The target is a DUF968 domain-containing protein from Hyphomicrobiales, possibly a single domain of it, with the sequence: MASRVNQPSSAFATSRRARDVEAVKDPRHLAWIRTLPSVISGTHGCVAAHINFADRRYGKPERGKSKKADDRFVLPITPWEHTDGPDAQHRTGKEKAWWAARGIDATTLANDLWRVSGDTEAAMAILRETWRQRSRLRRPMQGGAC

The starting design is a helical minibinder of 68 residues: MSERERLARKIRVHIGYLDVVSEEESFSPEMIEIHEDELERFRRAAEALGADFSEEIRVIEERLRAVR

The predicted pose of the binder on its target:
């Protein structure tokens, strides 16, 4: 067996040690996220929807019931998309699959927006690329759009 | 930033979204409804502010027709 059987990031695997999992609180980031258009539909009136599943790439643990949310990992989606609509994320019970079905790497996108928190122009560049790539996954239009 | 300037920014951002997606897809009936509702919210906000955004609203209408 080659020596690579040990994954290089196992030491960085999400850990429930307090030091490794201390959640960031940033109400200013949440407020700013709510001013952005939906990553799904491009419409306004978003909530800052927290991502609850773990992601070892960012040292993100799975959020437990009693643990504080980590405000770095939020995305703008509307209440219809998050809670109220028939296909809302909360209705599926499968948050990770919900994002994957929509072509979005949720924790990567949330981290990208966190890195530019407060810079709406930079955020819009990120969102435009996300929408463009999402559209291509849904296949090019038949018969010309305009 | 004034409320009028905030609305202008929201409308400009929304047109930018529609420009991106109209190159690549047609909207489902649900997406059309979502965007018609957003457009109506822009109309009501403009009326409440006494602001004239009729040209920008017309652009949104044109983009929505292109993705139907």
């Amino acid at each position: 067996m080659a020596s690579r059987v040990n994954q290089p990031s196992s030491a960085f695997a999400t850990s429930r040690r307090a030091r490794d999992v201390e959640a960031v609180k940033d109400p200013r980031h949440l407020a700013w996220i709510r001013t952005l258009p939906s990553v799904i539909s491009g419409t306004h009136g978003c909530v800052a929807a927290h991502i609850n599943f773990a992601d070892r790439r960012y040292g993100k643990p799975e959020r437990g019931k009693s643990k504080k949310a980590d405000d770095r990992f939020v995305l703008p989606i509307t209440p219809w998309e998050h809670t109220d609509g028939p296909d809302a994320q909360h209705r599926t019970g499968k948050e990770k699959a919900w994002w994957a079905a929509r072509g979005i790497d949720a924790t990567t996108l949330a981290n990208d927006l966190w890195r530019v928190s407060g810079d709406t122009e930079a955020a819009m560049a990120i969102l435009r690329e996300t929408w463009r790539q999402r559209s291509r996954l849904r296949r090019p239009m038949q018969g010309g759009a305009c | 930033m004034s409320e009028r300037e905030r609305l202008a920014r929201k409308i400009r951002v929304h047109i930018g979204y529609l420009d991106v997606v109209s190159e690549e897809e047609s909207f489902s009936p649900e997406m059309i409804e979502i965007h018609e509702d957003e457009l109506e919210r822009f109309r009501r906000a403009a009326e409440a502010l006494g602001a004239d955004f009729s040209e920008e609203i017309r652009v949104i209408e044109e983009r929505l027709r292109a993705v139907r």

The site includes a target loop bearing P37 and I40 to H44, a helical surface running from target M124 to R138, and a patch around target W80, E81 and D87. Binder helix 1 lies against the loop and the helical surface, while helix 2 also meets the loop. All structures here are predicted, and each binding outcome is computed from the modelled interface rather than measured. Each mutant is made from and compared with the template, the best design so far. Residues belong to the binder unless assigned to the target.

The replacement Y17V is predicted to be damaging. In the template, Y17 on helix 1 rests against target S41, G42 and W131, bridging the loop and the helical surface. The mutant cannot be placed reliably on the target, probably because valine is too short to span that gap.

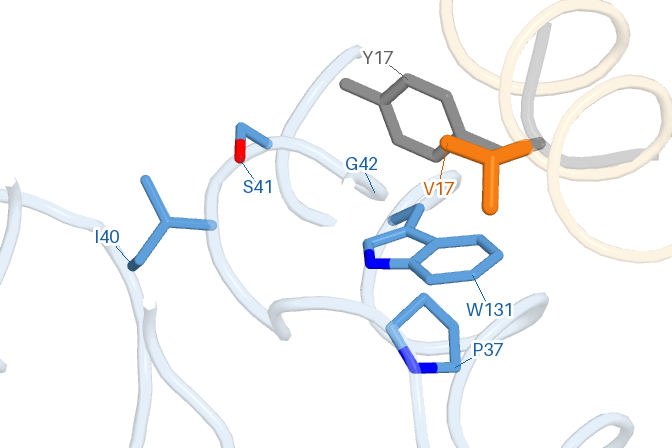
Y17V overlaid on the template pose near target S41, G42 and W131, with the old side chain gray, the new one orange and target residues blue. These views use one predicted model apiece and draw its polar contacts as dashes; some don't hold up in repeat predictions, and the text doesn't count them.

The H35A mutant is expected to be a weaker binder. H35, on helix 2, lies against target S41 and T43 and hydrogen bonds to the backbone of that serine. Alanine offers neither a ring nor a polar group, which may explain why its binding mode is uncertain.

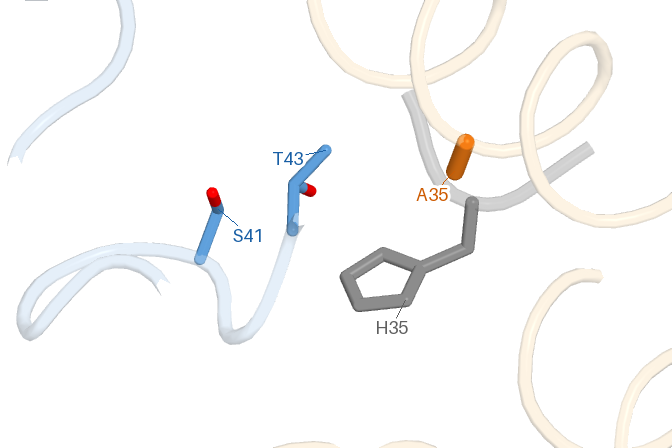
H35A beside target S41 and T43.

On helix 1, H14F is predicted to be advantageous. H14 hydrogen bonds to the backbone of target G42 and contacts target T43, whereas phenylalanine packs against both. Contacts of E24 with target S135 and H35 with target T43 are lost, but nonpolar cover for the loop appears to outweigh these and the hydrogen bond. F14 enters the template.

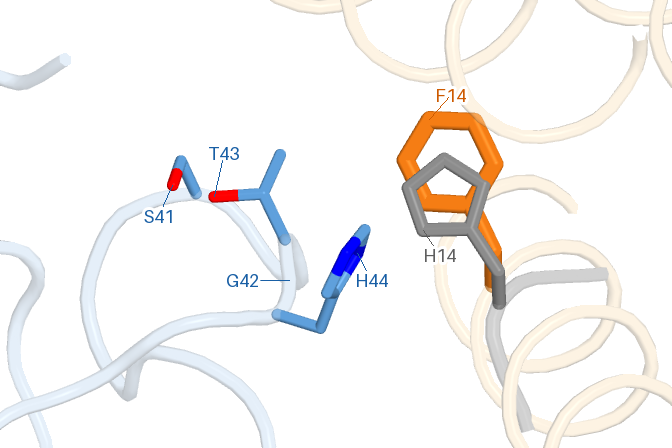
H14F alongside target S41, G42, T43 and H44.

A stronger binder is expected from V67A, which is carried forward. Neither valine nor alanine at this helix 3 position makes a persistent contact with the target, so the contacts do not explain the gain.

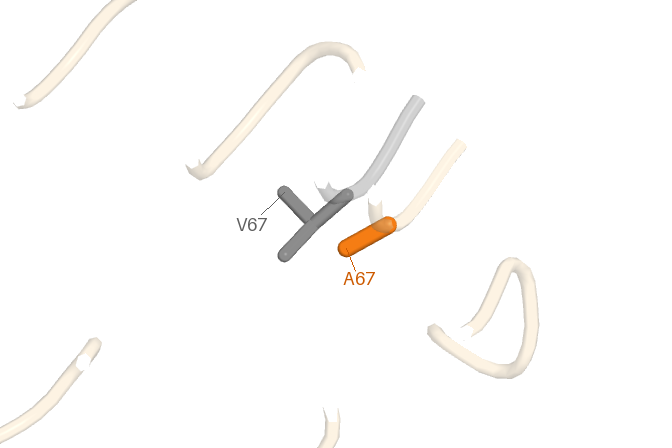
V67A, with no target residue near enough to be shown.

H35F is predicted to be severely damaging. In the current template H35 only grazes target S41, yet phenylalanine leaves the complex without a dependable arrangement. Taken with H35A, this suggests that the position needs the polarity or shape of histidine, and that bulk alone is insufficient.

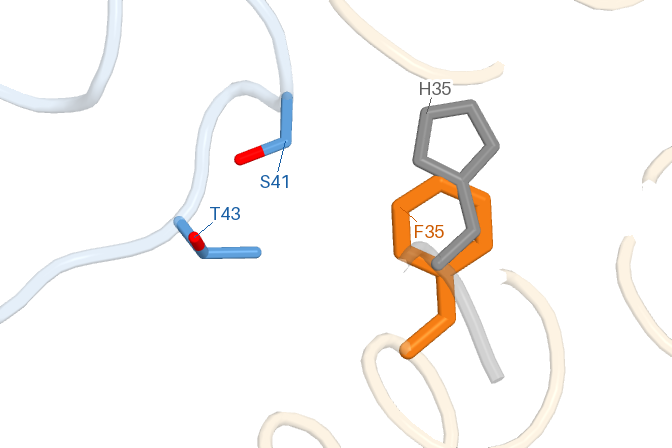
H35F next to target S41 and T43.

The E38L mutant is expected to be a much weaker binder. From helix 2, E38 sits against target T43 and H44 and hydrogen bonds to the backbone and side chain of that histidine. No reliable complex emerges with leucine, which may put nonpolar bulk against groups that need a polar partner or water.

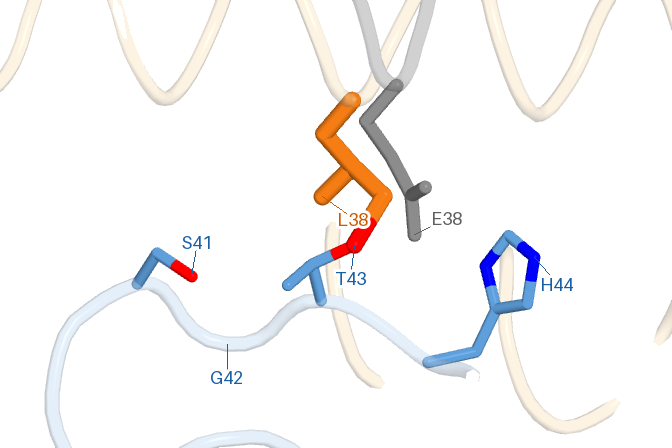
E38L with target S41 through H44.

F14Y is predicted to be highly damaging. F14 covers target G42 and T43, but the tyrosine mutant has no well-defined placement. Since the side chains differ only by a hydroxyl, the ring tip may occupy a space too tight or too nonpolar for that group.

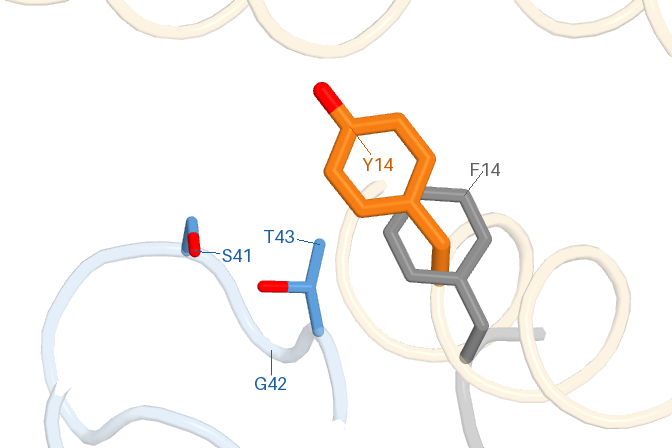
F14Y near target S41, G42 and T43.

A far weaker binder is expected from M31N. The flexible, nonpolar M31 of helix 2 nestles against target I40 and S41. Asparagine is shorter and polar, and loss of this packing is a plausible reason that the mutant docks without confidence.

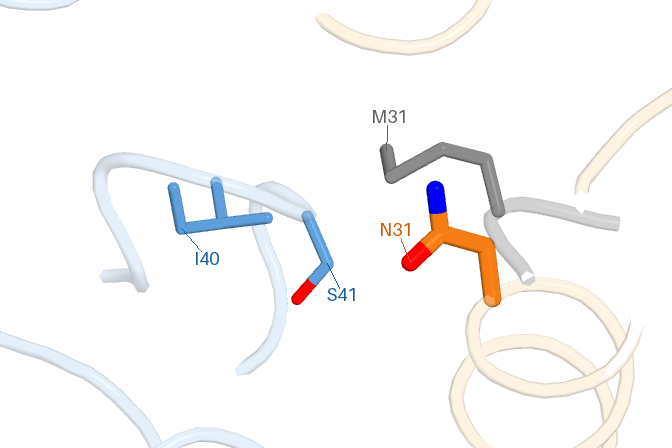
M31N beside target I40 and S41.

E38G is predicted to be tolerated, with essentially no change, and the template keeps E38. Glycine gives up the packing and hydrogen bonds at target H44 and merely brushes target T43. Meanwhile, E24 gains a salt bridge to target R138 and F42 settles against target H44, which may compensate.

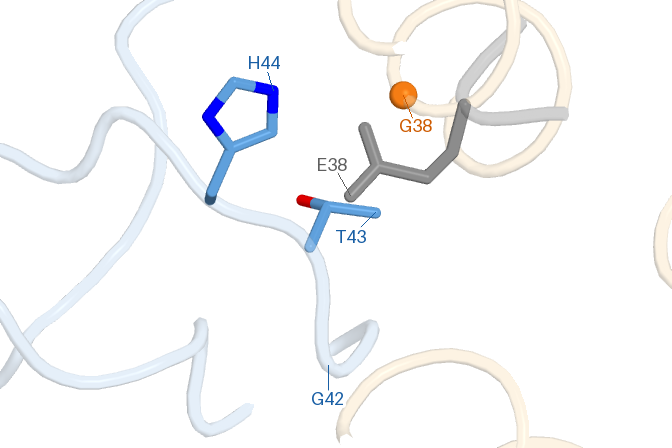
E38G facing target G42, T43 and H44.

The replacement V21W is predicted to be strongly damaging. V21 on helix 1 fits against target W131 and S135, whereas the mutant finds no convincing position. The much larger indole probably crowds the closely apposed target helix.

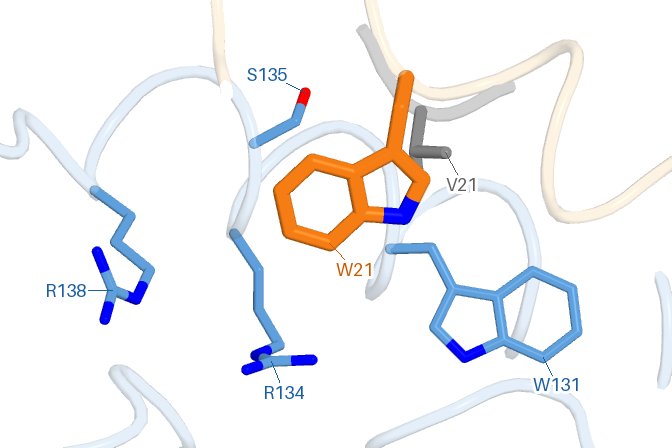
V21W with target W131, R134, S135 and R138.

With F42Y, the design is expected to be a much weaker binder. Either ring at this helix 2 position makes only glancing contact with target H44, so the contacts leave the loss unexplained.

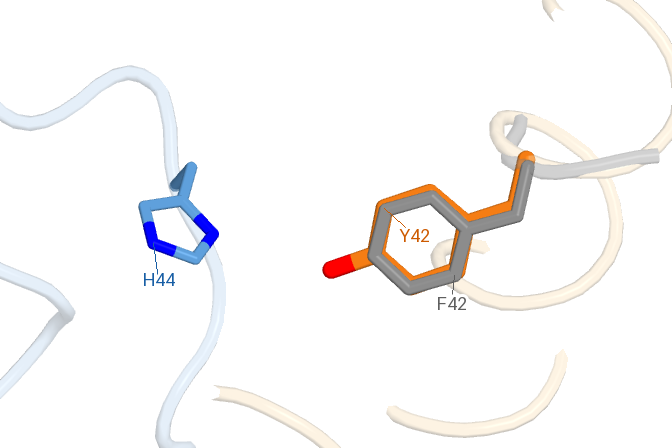
F42Y next to target H44.

In the loop between binder helices 1 and 2, F27L is predicted to be very damaging. F27 scarcely reaches target R138, yet the leucine mutant has no reliable bound geometry. So faint a contact explains little, although the ring might help to shape the binder's own turn.

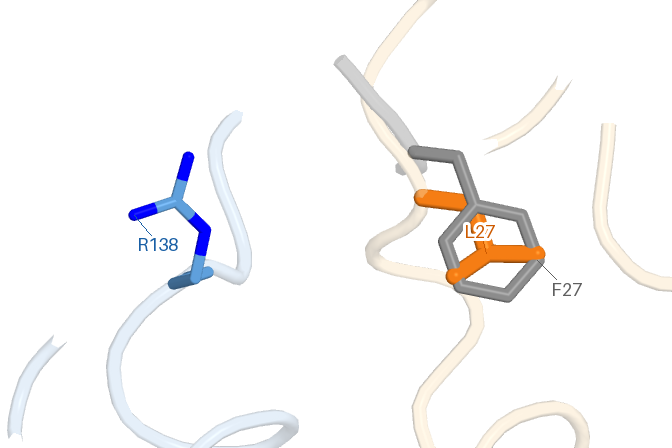
F27L near target R138.

D37M is predicted to be highly advantageous. D37 on helix 2 has no lasting target contact, whereas methionine lies against target W80, whose indole suits a pliable, sulfur-containing side chain. R41 and F42 also come to pack against target H44, and R41 hydrogen bonds to its backbone, suggesting that the helix is better seated. M37 joins the template.

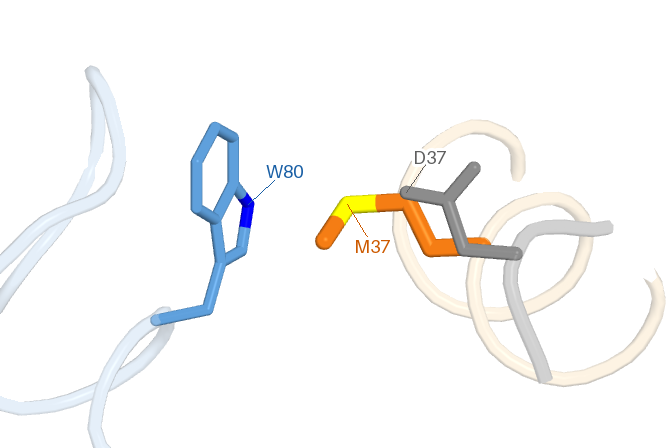
D37M beside target W80.

The E38N mutant is expected to be a far weaker binder. Asparagine keeps the contact with target T43 but loses the packing and hydrogen bonds at target H44, probably for lack of reach. Elsewhere, Y17 gains a hydrogen bond to the backbone of target I40, H35 meets target S41, and V21 leaves target S135. Unlike the adjustments around glycine in the earlier template, these apparently fail to compensate.

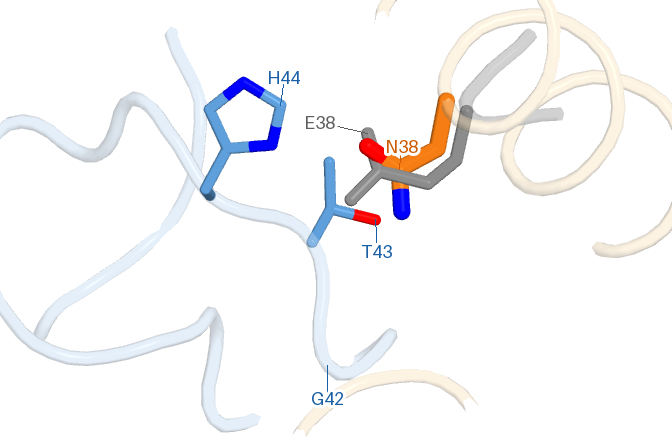
E38N alongside target G42, T43 and H44.

The replacement I34Y is predicted to be severely damaging. I34 on helix 2 presses against target W80 and E81, and with tyrosine the binding mode becomes uncertain. A long, rigid ring may not fit where a compact aliphatic side chain does.

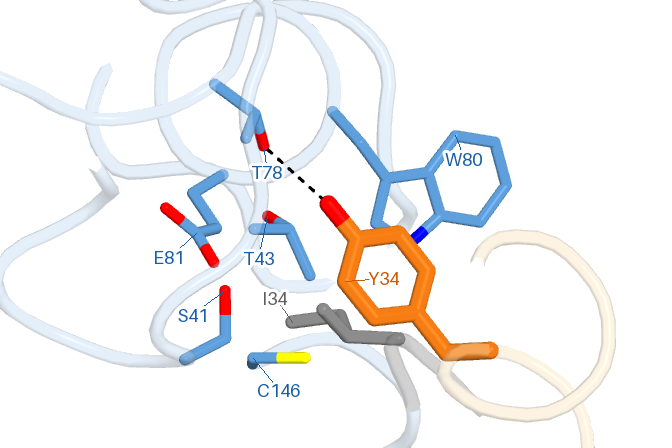
I34Y among target S41, T43, W80 and E81.

A weaker binder is expected from E38Q. Glutamine retains the packing against target T43 and the hydrogen bond to the backbone of target H44, but loses the other contacts with that histidine, as well as the packing that R41 and F42 make against it. Its length may explain a milder loss than with asparagine, while its neutral amide seems a poorer partner for histidine than a carboxylate.

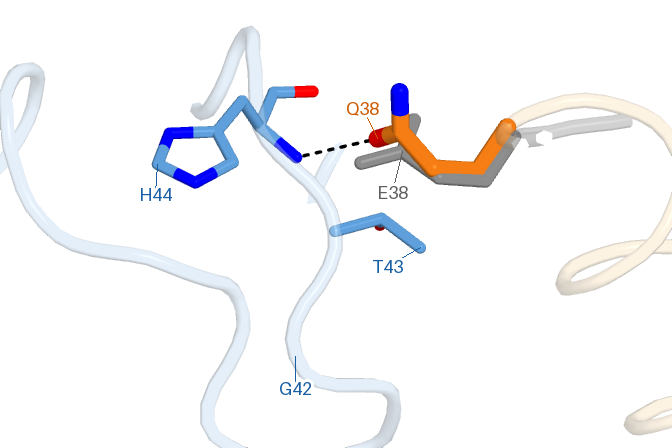
E38Q with target G42, T43 and H44.

M31E is predicted to be strongly damaging. The packing of methionine against target I40 and S41 gives way to a poorly defined complex. Glutamate is closer to methionine in length than asparagine is, so the two mutants together point to a need for nonpolar character.

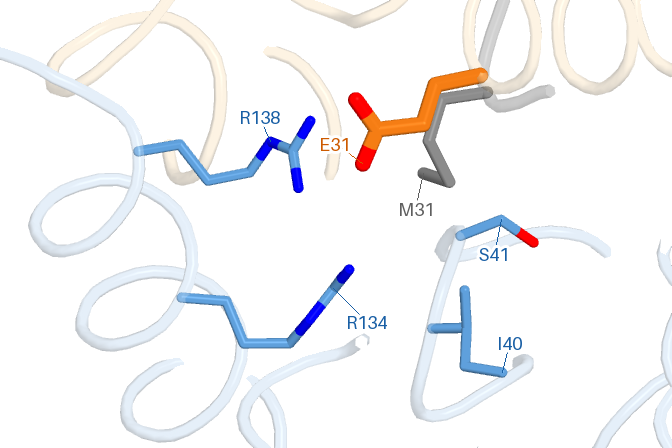
M31E overlaid on the template pose near target I40, S41, R134 and R138.

V21I is predicted to be tolerated, leaving binding about level, and V21 stays in the template. Isoleucine preserves the packing against target W131 and S135, although the hydrogen bond from the binder backbone to that serine is lost. There appears to be room for an extra methylene, though not for tryptophan.

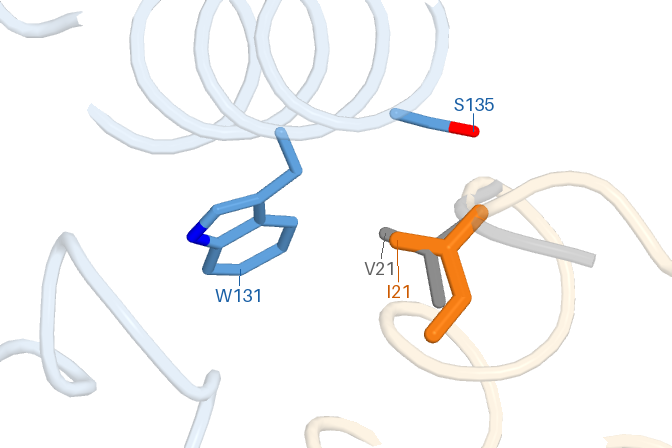
V21I beside target W131 and S135.

The Y17N mutant is expected to be a much weaker binder. Tyrosine spans target S41, G42 and W131, whereas asparagine yields no trustworthy placement. Smaller residues, both polar and nonpolar, fare poorly here, which suggests that the broad ring is what matters.

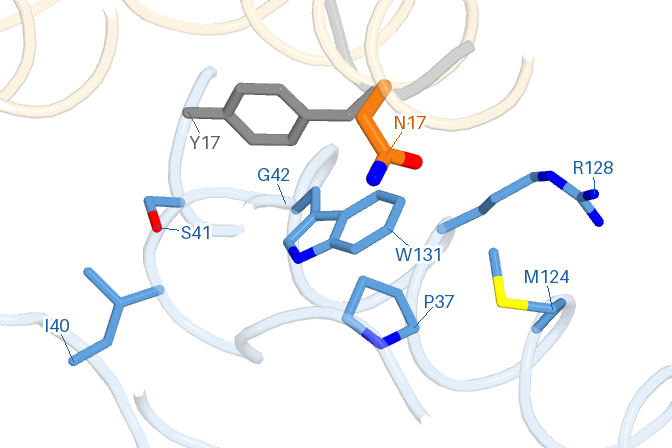
Y17N overlaid on the template pose near target S41, G42 and W131.

The best design overall combines H14F, D37M and V67A. It has a confidently modelled interface and is expected to be a far stronger binder than the start.

Its sequence is: MSERERLARKIRVFIGYLDVVSEEESFSPEMIEIHEMELERFRRAAEALGADFSEEIRVIEERLRAAR

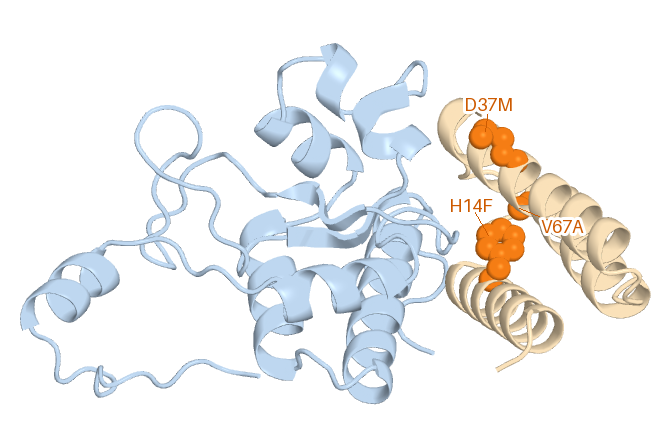
The final complex, with the target pale blue, the binder pale orange and the side chains that differ from the start as orange spheres.

The predictions favor a binder that surrounds the target loop from I40 to H44 with closely fitted side chains and extends onto the tryptophans nearby. On helix 1, this means phenylalanine at 14 over target G42 and T43, tyrosine at 17 bridging to target W131, and valine or isoleucine at 21 against target W131 and S135. K10, V13 and V20 add modelled contacts but are not varied.

On helix 2, the predictions favor methionine at 31 against target I40 and S41, with a compact isoleucine at 34 and a flexible methionine at 37 against target W80. Histidine is preferred at 35. Glutamate at 38, supported by R41 and F42, engages target H44 most fully, and glycine is the only tested alternative that matches it, in a template lacking M37. F27 and A67 are also favored despite little or no target contact.

The changes to avoid, according to the predictions, are small residues at 17, polar or charged residues at 31, large aromatics at 21 or 34, and an added ring hydroxyl at 14 or 42. Also disfavored are leucine at 27, alanine or phenylalanine at 35, and leucine, asparagine or glutamine at 38.